Nanobody variants against a DUF302 protein

The target was the DUF302 domain-containing protein from Capnocytophaga canimorsus.

Target sequence: MRTFLLLFMSLLLPTTLFSQDTCTTSHSVVSSYDFDETLKRLKLTFEEKNLTLFAEIDHTAHAEKVSLPLTSATVLLVGNPKAGTPLMQQNVEIAIELPLKILVFKKEGTAQVYVHFKKLVPLAKQYFSSNDAQLHASLKQIENTMIRFIEQTVMEK

Starting nanobody, numbered sequentially along the chain: QLQLVESGGGLVQAGGSMRLSCAASGFKNLFVMGWHRQAPGKQRELVAKINFFEEEYDDSVKGRFTISRDNTKNTVYLQMNSLKVEDTAVYYCAAEVYKGGKAVLYWGQGTQVTVSS

Folding the sequences together gives this model.
Amino acid sequence: MRTFLLLFMSLLLPTTLFSQDTCTTSHSVVSSYDFDETLKRLKLTFEEKNLTLFAEIDHTAHAEKVSLPLTSATVLLVGNPKAGTPLMQQNVEIAIELPLKILVFKKEGTAQVYVHFKKLVPLAKQYFSSNDAQLHASLKQIENTMIRFIEQTVMEK
Amino acid sequence: QLQLVESGGGLVQAGGSMRLSCAASGFKNLFVMGWHRQAPGKQRELVAKINFFEEEYDDSVKGRFTISRDNTKNTVYLQMNSLKVEDTAVYYCAAEVYKGGKAVLYWGQGTQVTVSS
Repeated sequence: MRTFLLLFMSLLLPTTLFSQDTCTTSHSVVSSYDFDETLKRLKLTFEEKNLTLFAEIDHTAHAEKVSLPLTSATVLLVGNPKAGTPLMQQNVEIAIELPLKILVFKKEGTAQVYVHFKKLVPLAKQYFSSNDAQLHASLKQIENTMIRFIEQTVMEK
Repeated sequence: QLQLVESGGGLVQAGGSMRLSCAASGFKNLFVMGWHRQAPGKQRELVAKINFFEEEYDDSVKGRFTISRDNTKNTVYLQMNSLKVEDTAVYYCAAEVYKGGKAVLYWGQGTQVTVSS
């Protein structure tokens, strides 16, 4: 007697999109725009969202001044004194990490543009007691808000 | 002890204006504050919220209501202009705090706003 039913259900595992940044200290977003347009859109978003652009560091232009090639790479130094000052009042040493740095770069050999930055919570944790739950919650809210601003600015739709 | 204390509610004629205030005490580093309202027989709904970077408004109040914040006093305001009878509700101050990846709301006692025709 042969039992004729091998139920071979091919399980298509649901492809869940994992966040690339859930276990890392940095966040990276692929921009839907070219390098110059990405910079322009980010600066407009920061102005609209009451974020001060403290400085812009054009690494490519600096490399050109010394006759060295570098892919397009610019760092935007952005912050808000209303958010940052209470942190520095609690521990002034965090000032070395502020304002936040947002890197826009073109991947060498391609047209692909990235926006890359360090996440606030991992960056800040060494400066504050883990016992201050309200502070850590506030840091996470600020971090999530910055990620949202950048993603909405540079990702299509 | 965490406290939110509203003030400024009352009776106003349609087309009029009113300013609500909410003072927060006992909170450290409060990032998000806002106003919700609950009309009779309805669920509580967001009116406006503010953080250090941006403001968000319900579509029904855009252009008429303005949220603002005094960070030195941990106080949030709601300026309500061009009031309509439909704006009649209990208005609640809220503080939004993240806990375990979820927003947790702390509420004030509420202040009644009544708009008469």

All structures and binding effects described here were computed, and none was measured in an experiment.

Design 1. The substitution V97→I enlarged a binder CDR3 residue that only grazed target A137. Predicted binding was essentially unchanged, and the starting sequence remained the working design. I97 brushed target Q134, A137 and Q141, probably too lightly for an extra methyl group to matter.

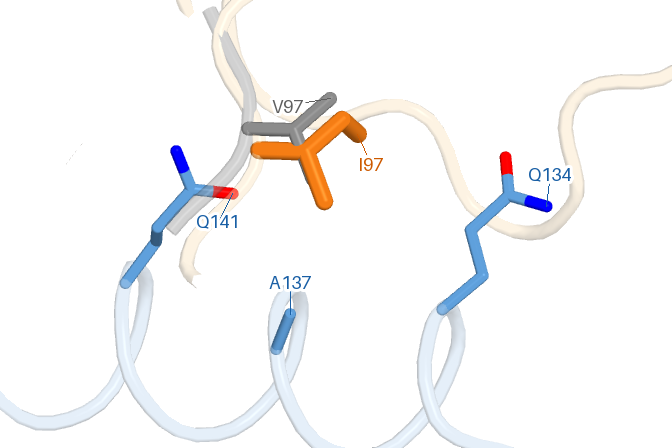
Binder V97→I near target Q134, A137 and Q141, with the old side chain gray, the new one orange and target residues blue. In every panel, a dashed line is a polar contact in that particular model; some don't hold up in repeat predictions, and the text doesn't count them.

Design 2. N29→F replaced a CDR1 asparagine that hydrogen-bonded to target Q90, lay against L135 and made a backbone hydrogen bond to S138. The modelled interface improved, and this became the working design. F29 kept the backbone bond and packed against target P86, L87, L135, S138 and I142. Binder F27 gained contact with target Q134, while binder K28 lost its backbone bond to that residue. Covering a largely nonpolar helical patch apparently outweighed the lost hydrogen bonds.

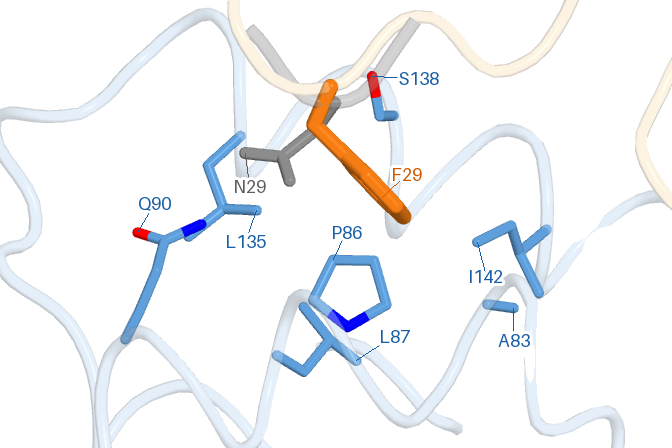
Binder N29→F among target P86, L87, Q90, L135, S138 and I142.

Design 3. In CDR2, F53→W altered a ring that rested on target L51, N80, I142, T145 and F149. The variant came out far behind in the prediction and was dropped. It could not be placed reliably on the target, so its contacts were unknown. The larger indole may not have fitted the space.

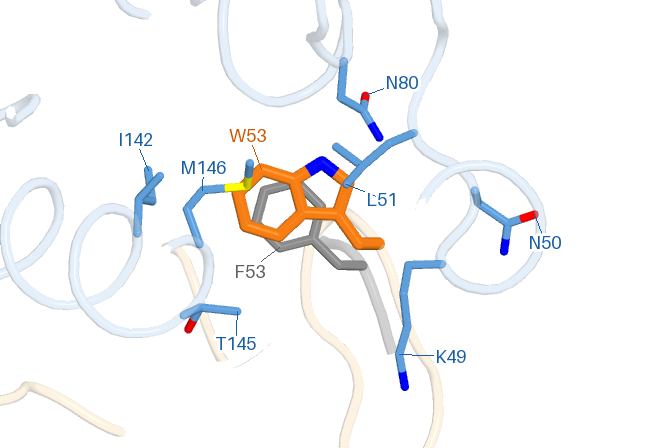
Binder F53→W with target K49, L51, N80, I142 and T145.

Design 4. F27→W, F29→L and L30→I in CDR1 were combined with Y98→L in CDR3. F27 had touched target Q134, F29 had covered the patch around P86 and L135, L30 had grazed S138, and Y98 had lain across A137, K140 and Q141. The set was predicted to strengthen binding and became the working design. W27 and I30 kept their predecessors' contacts, L29 retained target P86, L135 and S138, including the backbone bond, and L98 touched only Q141. Binder K28 now met target Q90 and formed a salt bridge with D132. That charge pair may have contributed, but no single substitution could be credited.

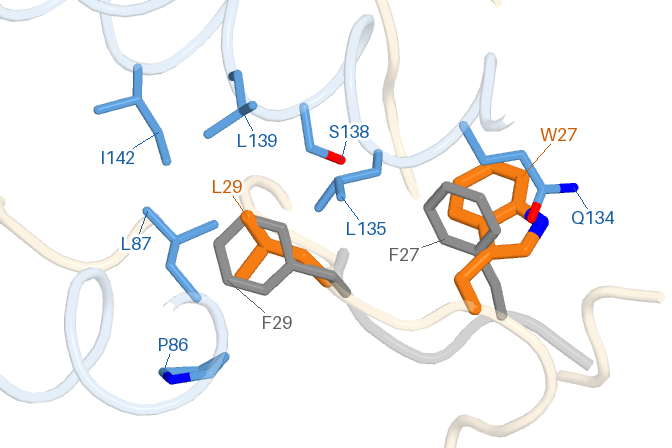
Binder F29→L and F27→W with target P86, L87, Q134, L135 and S138.

Design 5. W27→F, K28→T, I30→G and V32→I all fell in CDR1. W27 had contacted target Q134 and K28 had engaged Q90 and D132, while I30 and V32 had skimmed S138 and Q141, respectively. The modelled interface deteriorated sharply, and the working design stood. No dependable bound arrangement emerged. Loss of the lysine's charge or added flexibility from glycine were possible causes, though the effects could not be separated.

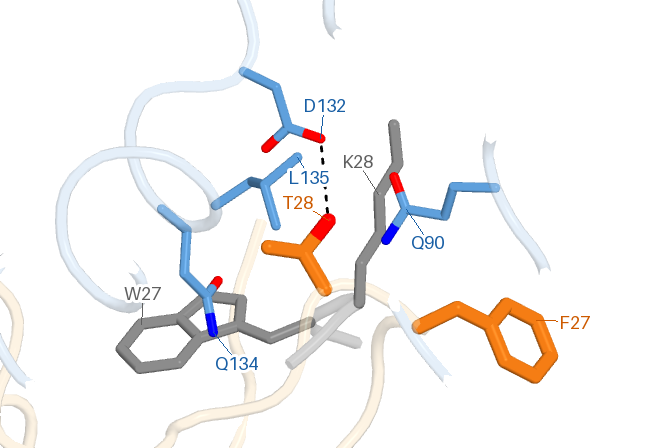
Binder K28→T and W27→F with target Q90, D132, Q134 and L135.

Design 6. E54→R reversed the charge of a CDR2 residue that formed salt bridges with target K49 and R148 and leaned on F149. It was expected to hurt binding and was not kept. R54 lost the bridges and put a positive charge near target K49, with some repacking at binder F52, F53 and L98. Exchanging attraction for repulsion was the likely cost.

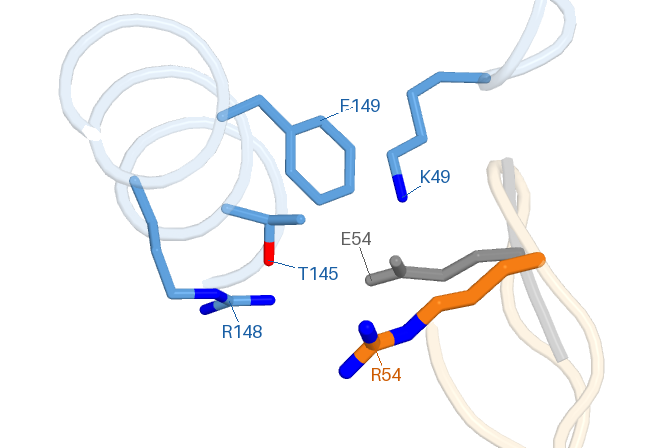
Binder E54→R beside target K49, R148 and F149.

Design 7. F31→Y added a hydroxyl to a CDR1 ring seated against target Q141, I142 and T145. The prediction came out about level, leaving the working design in place. Y31 still packed against Q141 and I142 and now hydrogen-bonded to T145, while binder F53 lost contact with target K49. The new bond perhaps only repaid the cost of removing water from the hydroxyl.

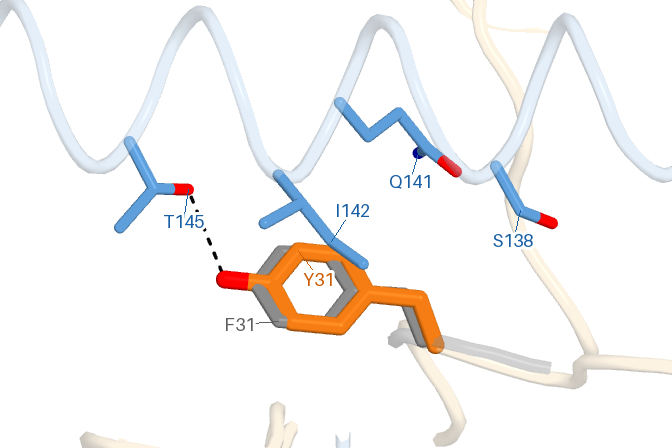
Binder F31→Y with target Q141, I142 and T145.

Design 8. V97→I was tried in the current background, where the valine just reached target Q141. Predicted binding hardly moved, and valine stayed. I97 settled against target A137, but contact with so small a side chain seemed to add little.

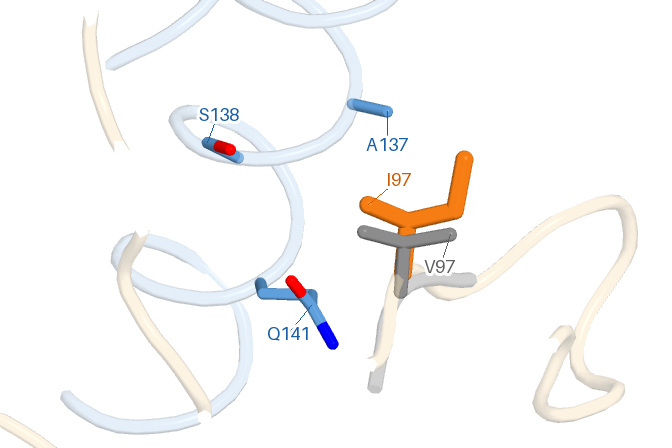
Binder V97→I near target A137, S138 and Q141.

Design 9. W27→T put a small polar residue in place of the CDR1 indole lying on target Q134. This was predicted to weaken binding and was set aside. T27 still touched Q134, but neighbouring binder K28 lost its packing and salt bridge with target D132. The penalty may therefore have been indirect, arising from how the loop held the lysine.

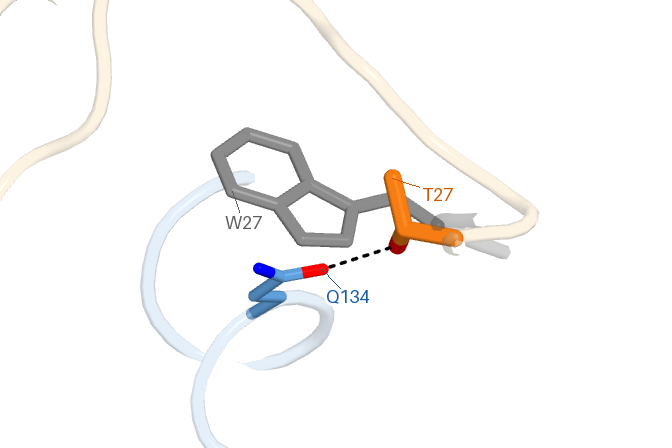
Binder W27→T beside target Q134.

Design 10. F53→E introduced a charge where the CDR2 ring contacted target K49, L51, N80, I142, T145 and F149. The design fell behind in the prediction, so F53 was retained. E53 kept K49, L51 and F149 and hydrogen-bonded to N80, but no longer reached I142 or T145. A carboxylate was presumably a poor replacement for a ring on this mostly nonpolar surface.

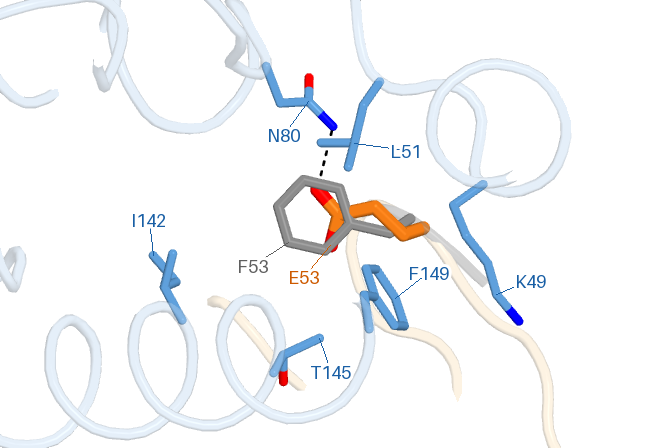
Binder F53→E among target K49, L51, N80, I142, T145 and F149.

Design 11. W27→R, L29→V and F31→L in CDR1 accompanied E54→L in CDR2. On the target, W27 had touched Q134, L29 the patch around L135, and F31 the helix at Q141, I142 and T145, while E54 had paired with K49 and R148. Predicted binding weakened greatly, and none of the substitutions was carried forward. The model gave no trustworthy placement. Removing the acidic group while shrinking the side chains at 29 and 31 could have undermined both loops, although individual effects were unresolved.

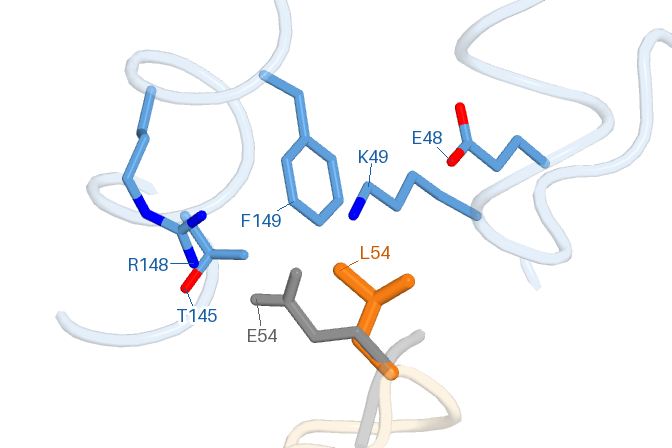
Binder E54→L, with the variant laid onto the earlier design's pose, near target K49, R148 and F149.

Design 12. W27→L exchanged the aromatic side chain on target Q134 for an aliphatic one. It was expected neither to help nor to hurt appreciably, and the working design was unchanged. L27 maintained the Q134 contact, and binder L98 picked up target K140. The full bulk of tryptophan appeared unnecessary here.

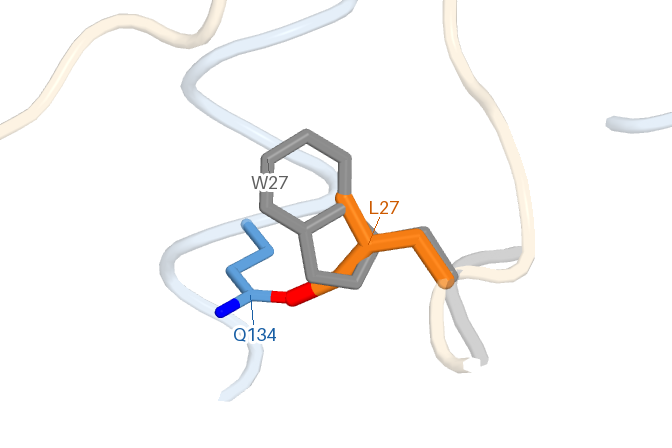
Binder W27→L beside target Q134.

Design 13. F53→I placed a branched side chain where the ring met target K49, L51, N80, I142, T145 and F149. The modelled interface deteriorated severely, and the variant was discarded. Its position on the target was too uncertain to assign contacts. Together with the tryptophan and glutamate results, this suggested that the site depended on phenylalanine's size and flat shape as well as its hydrophobicity.

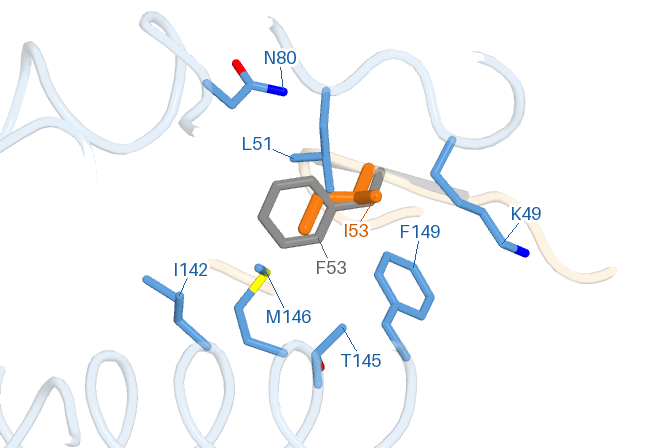
Binder F53→I among target K49, L51, N80, I142, T145 and F149.

Design 14. W27→F, made alone, returned the residue lying on target Q134 to its starting identity. It came out ahead in the prediction and became the working design. F27 kept that contact, and binder L98 gained target K140. Because the K140 contact had also appeared with T27 and L27, the contacts did not explain the improvement. The result implied that design 4 had owed its gain to substitutions other than F27→W.

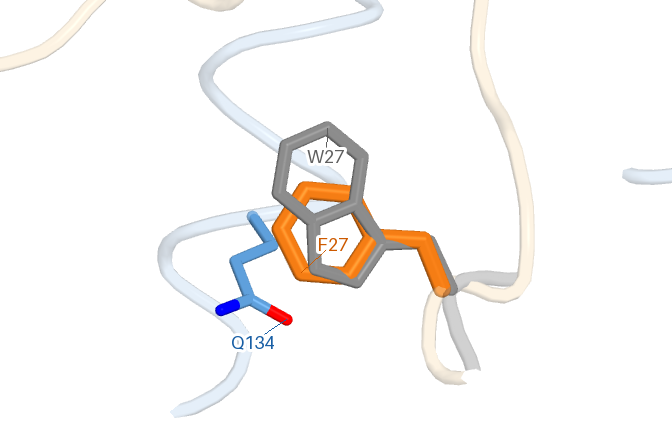
Binder W27→F beside target Q134.

Design 15. V97→S made a CDR3 residue polar where it lightly touched target A137 and Q141. The prediction showed no clear difference, and V97 remained. S97 skimmed target Q134, A137 and Q141, and binder F53 lost contact with target I142. As with isoleucine, the position seemed too peripheral to matter much.

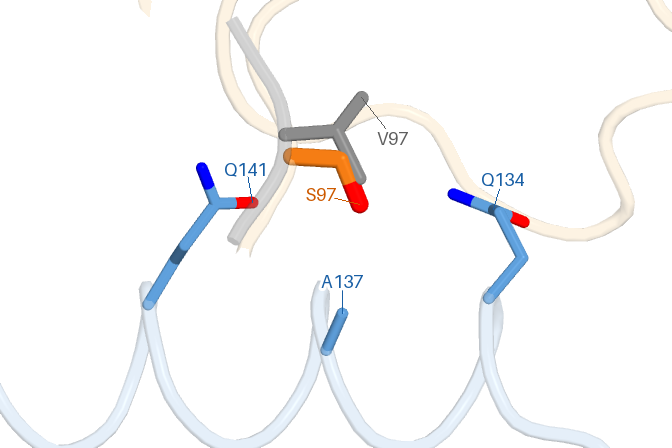
Binder V97→S near target Q134, A137 and Q141.

Design 16. F27→I, K28→R and L29→I in CDR1 were joined by L98→W in CDR3. F27 had rested on target Q134, K28 had bonded to Q90 and D132, L29 had contacted P86, L135 and S138, and L98 had met K140 and Q141. The combination was expected to hurt binding substantially and was not adopted. I27 and I29 preserved the earlier contacts, W98 added target A137, and binder F52 traded target K82 for I142. R28 held on to target Q90 but lacked the D132 salt bridge. That loss plausibly contributed, though it could not be isolated from the other changes.

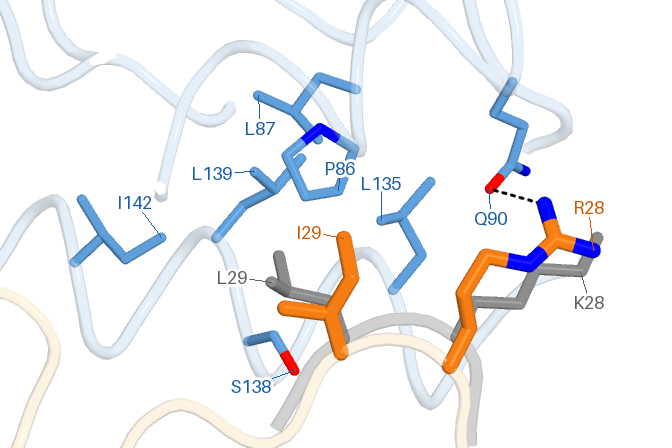
Binder L29→I and K28→R with target P86, Q90, L135 and S138.

Design 17. K28→T shortened and neutralised the CDR1 side chain that hydrogen-bonded to target Q90 and formed a salt bridge with D132. Binding was predicted to weaken, so lysine was kept. T28 packed against target Q90 and L135 and hydrogen-bonded to D132. A neutral hydrogen bond apparently did not make up for the charge pair.

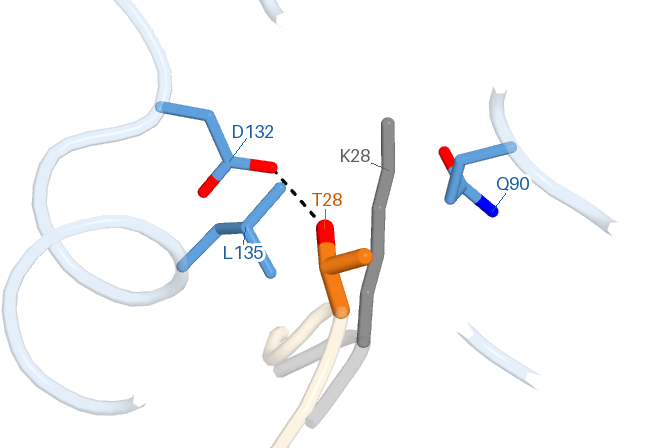
Binder K28→T with target Q90, D132 and L135.

Design 14 was the best overall and came out far ahead of the start in the prediction, with a confidently modelled interface. Its net substitutions were N29→L, L30→I and Y98→L.

Final sequence: QLQLVESGGGLVQAGGSMRLSCAASGFKLIFVMGWHRQAPGKQRELVAKINFFEEEYDDSVKGRFTISRDNTKNTVYLQMNSLKVEDTAVYYCAAEVLKGGKAVLYWGQGTQVTVSS

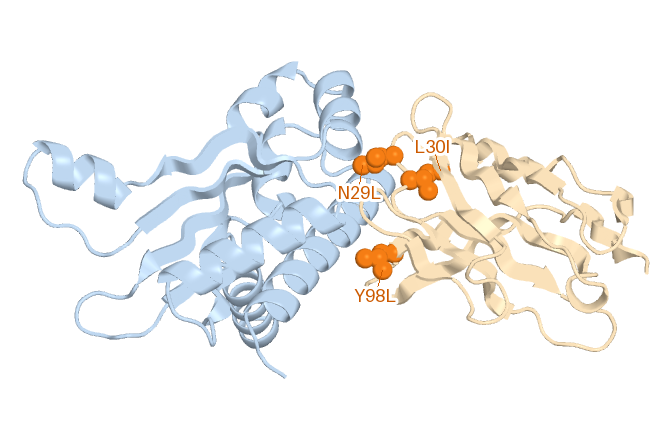
The whole final complex, with the target pale blue, the binder pale orange and side chains that differ from the start as orange spheres.

The predictions favored a binder that combined well-fitted nonpolar side chains with complementary charges. In CDR2, this meant phenylalanine at 53 against target L51, I142 and F149, and an acidic residue at 54 facing target K49 and R148. In CDR1, it meant lysine at 28 paired with target D132 and a hydrophobic residue at 29 on target P86 and L135. Phenylalanine did best at binder position 27, and either phenylalanine or tyrosine served at 31. Binder F52 on target K82 and A83, and binder L98 on target K140 and Q141, added packing, though neither was tested alone. Binder position 97 tolerated valine, isoleucine or serine.

The predictions argued against tryptophan, isoleucine or glutamate at binder position 53, a positive charge at 54, and threonine at 27 or 28. Once binder K28 had paired with target D132, every variant that gave up that salt bridge came out behind.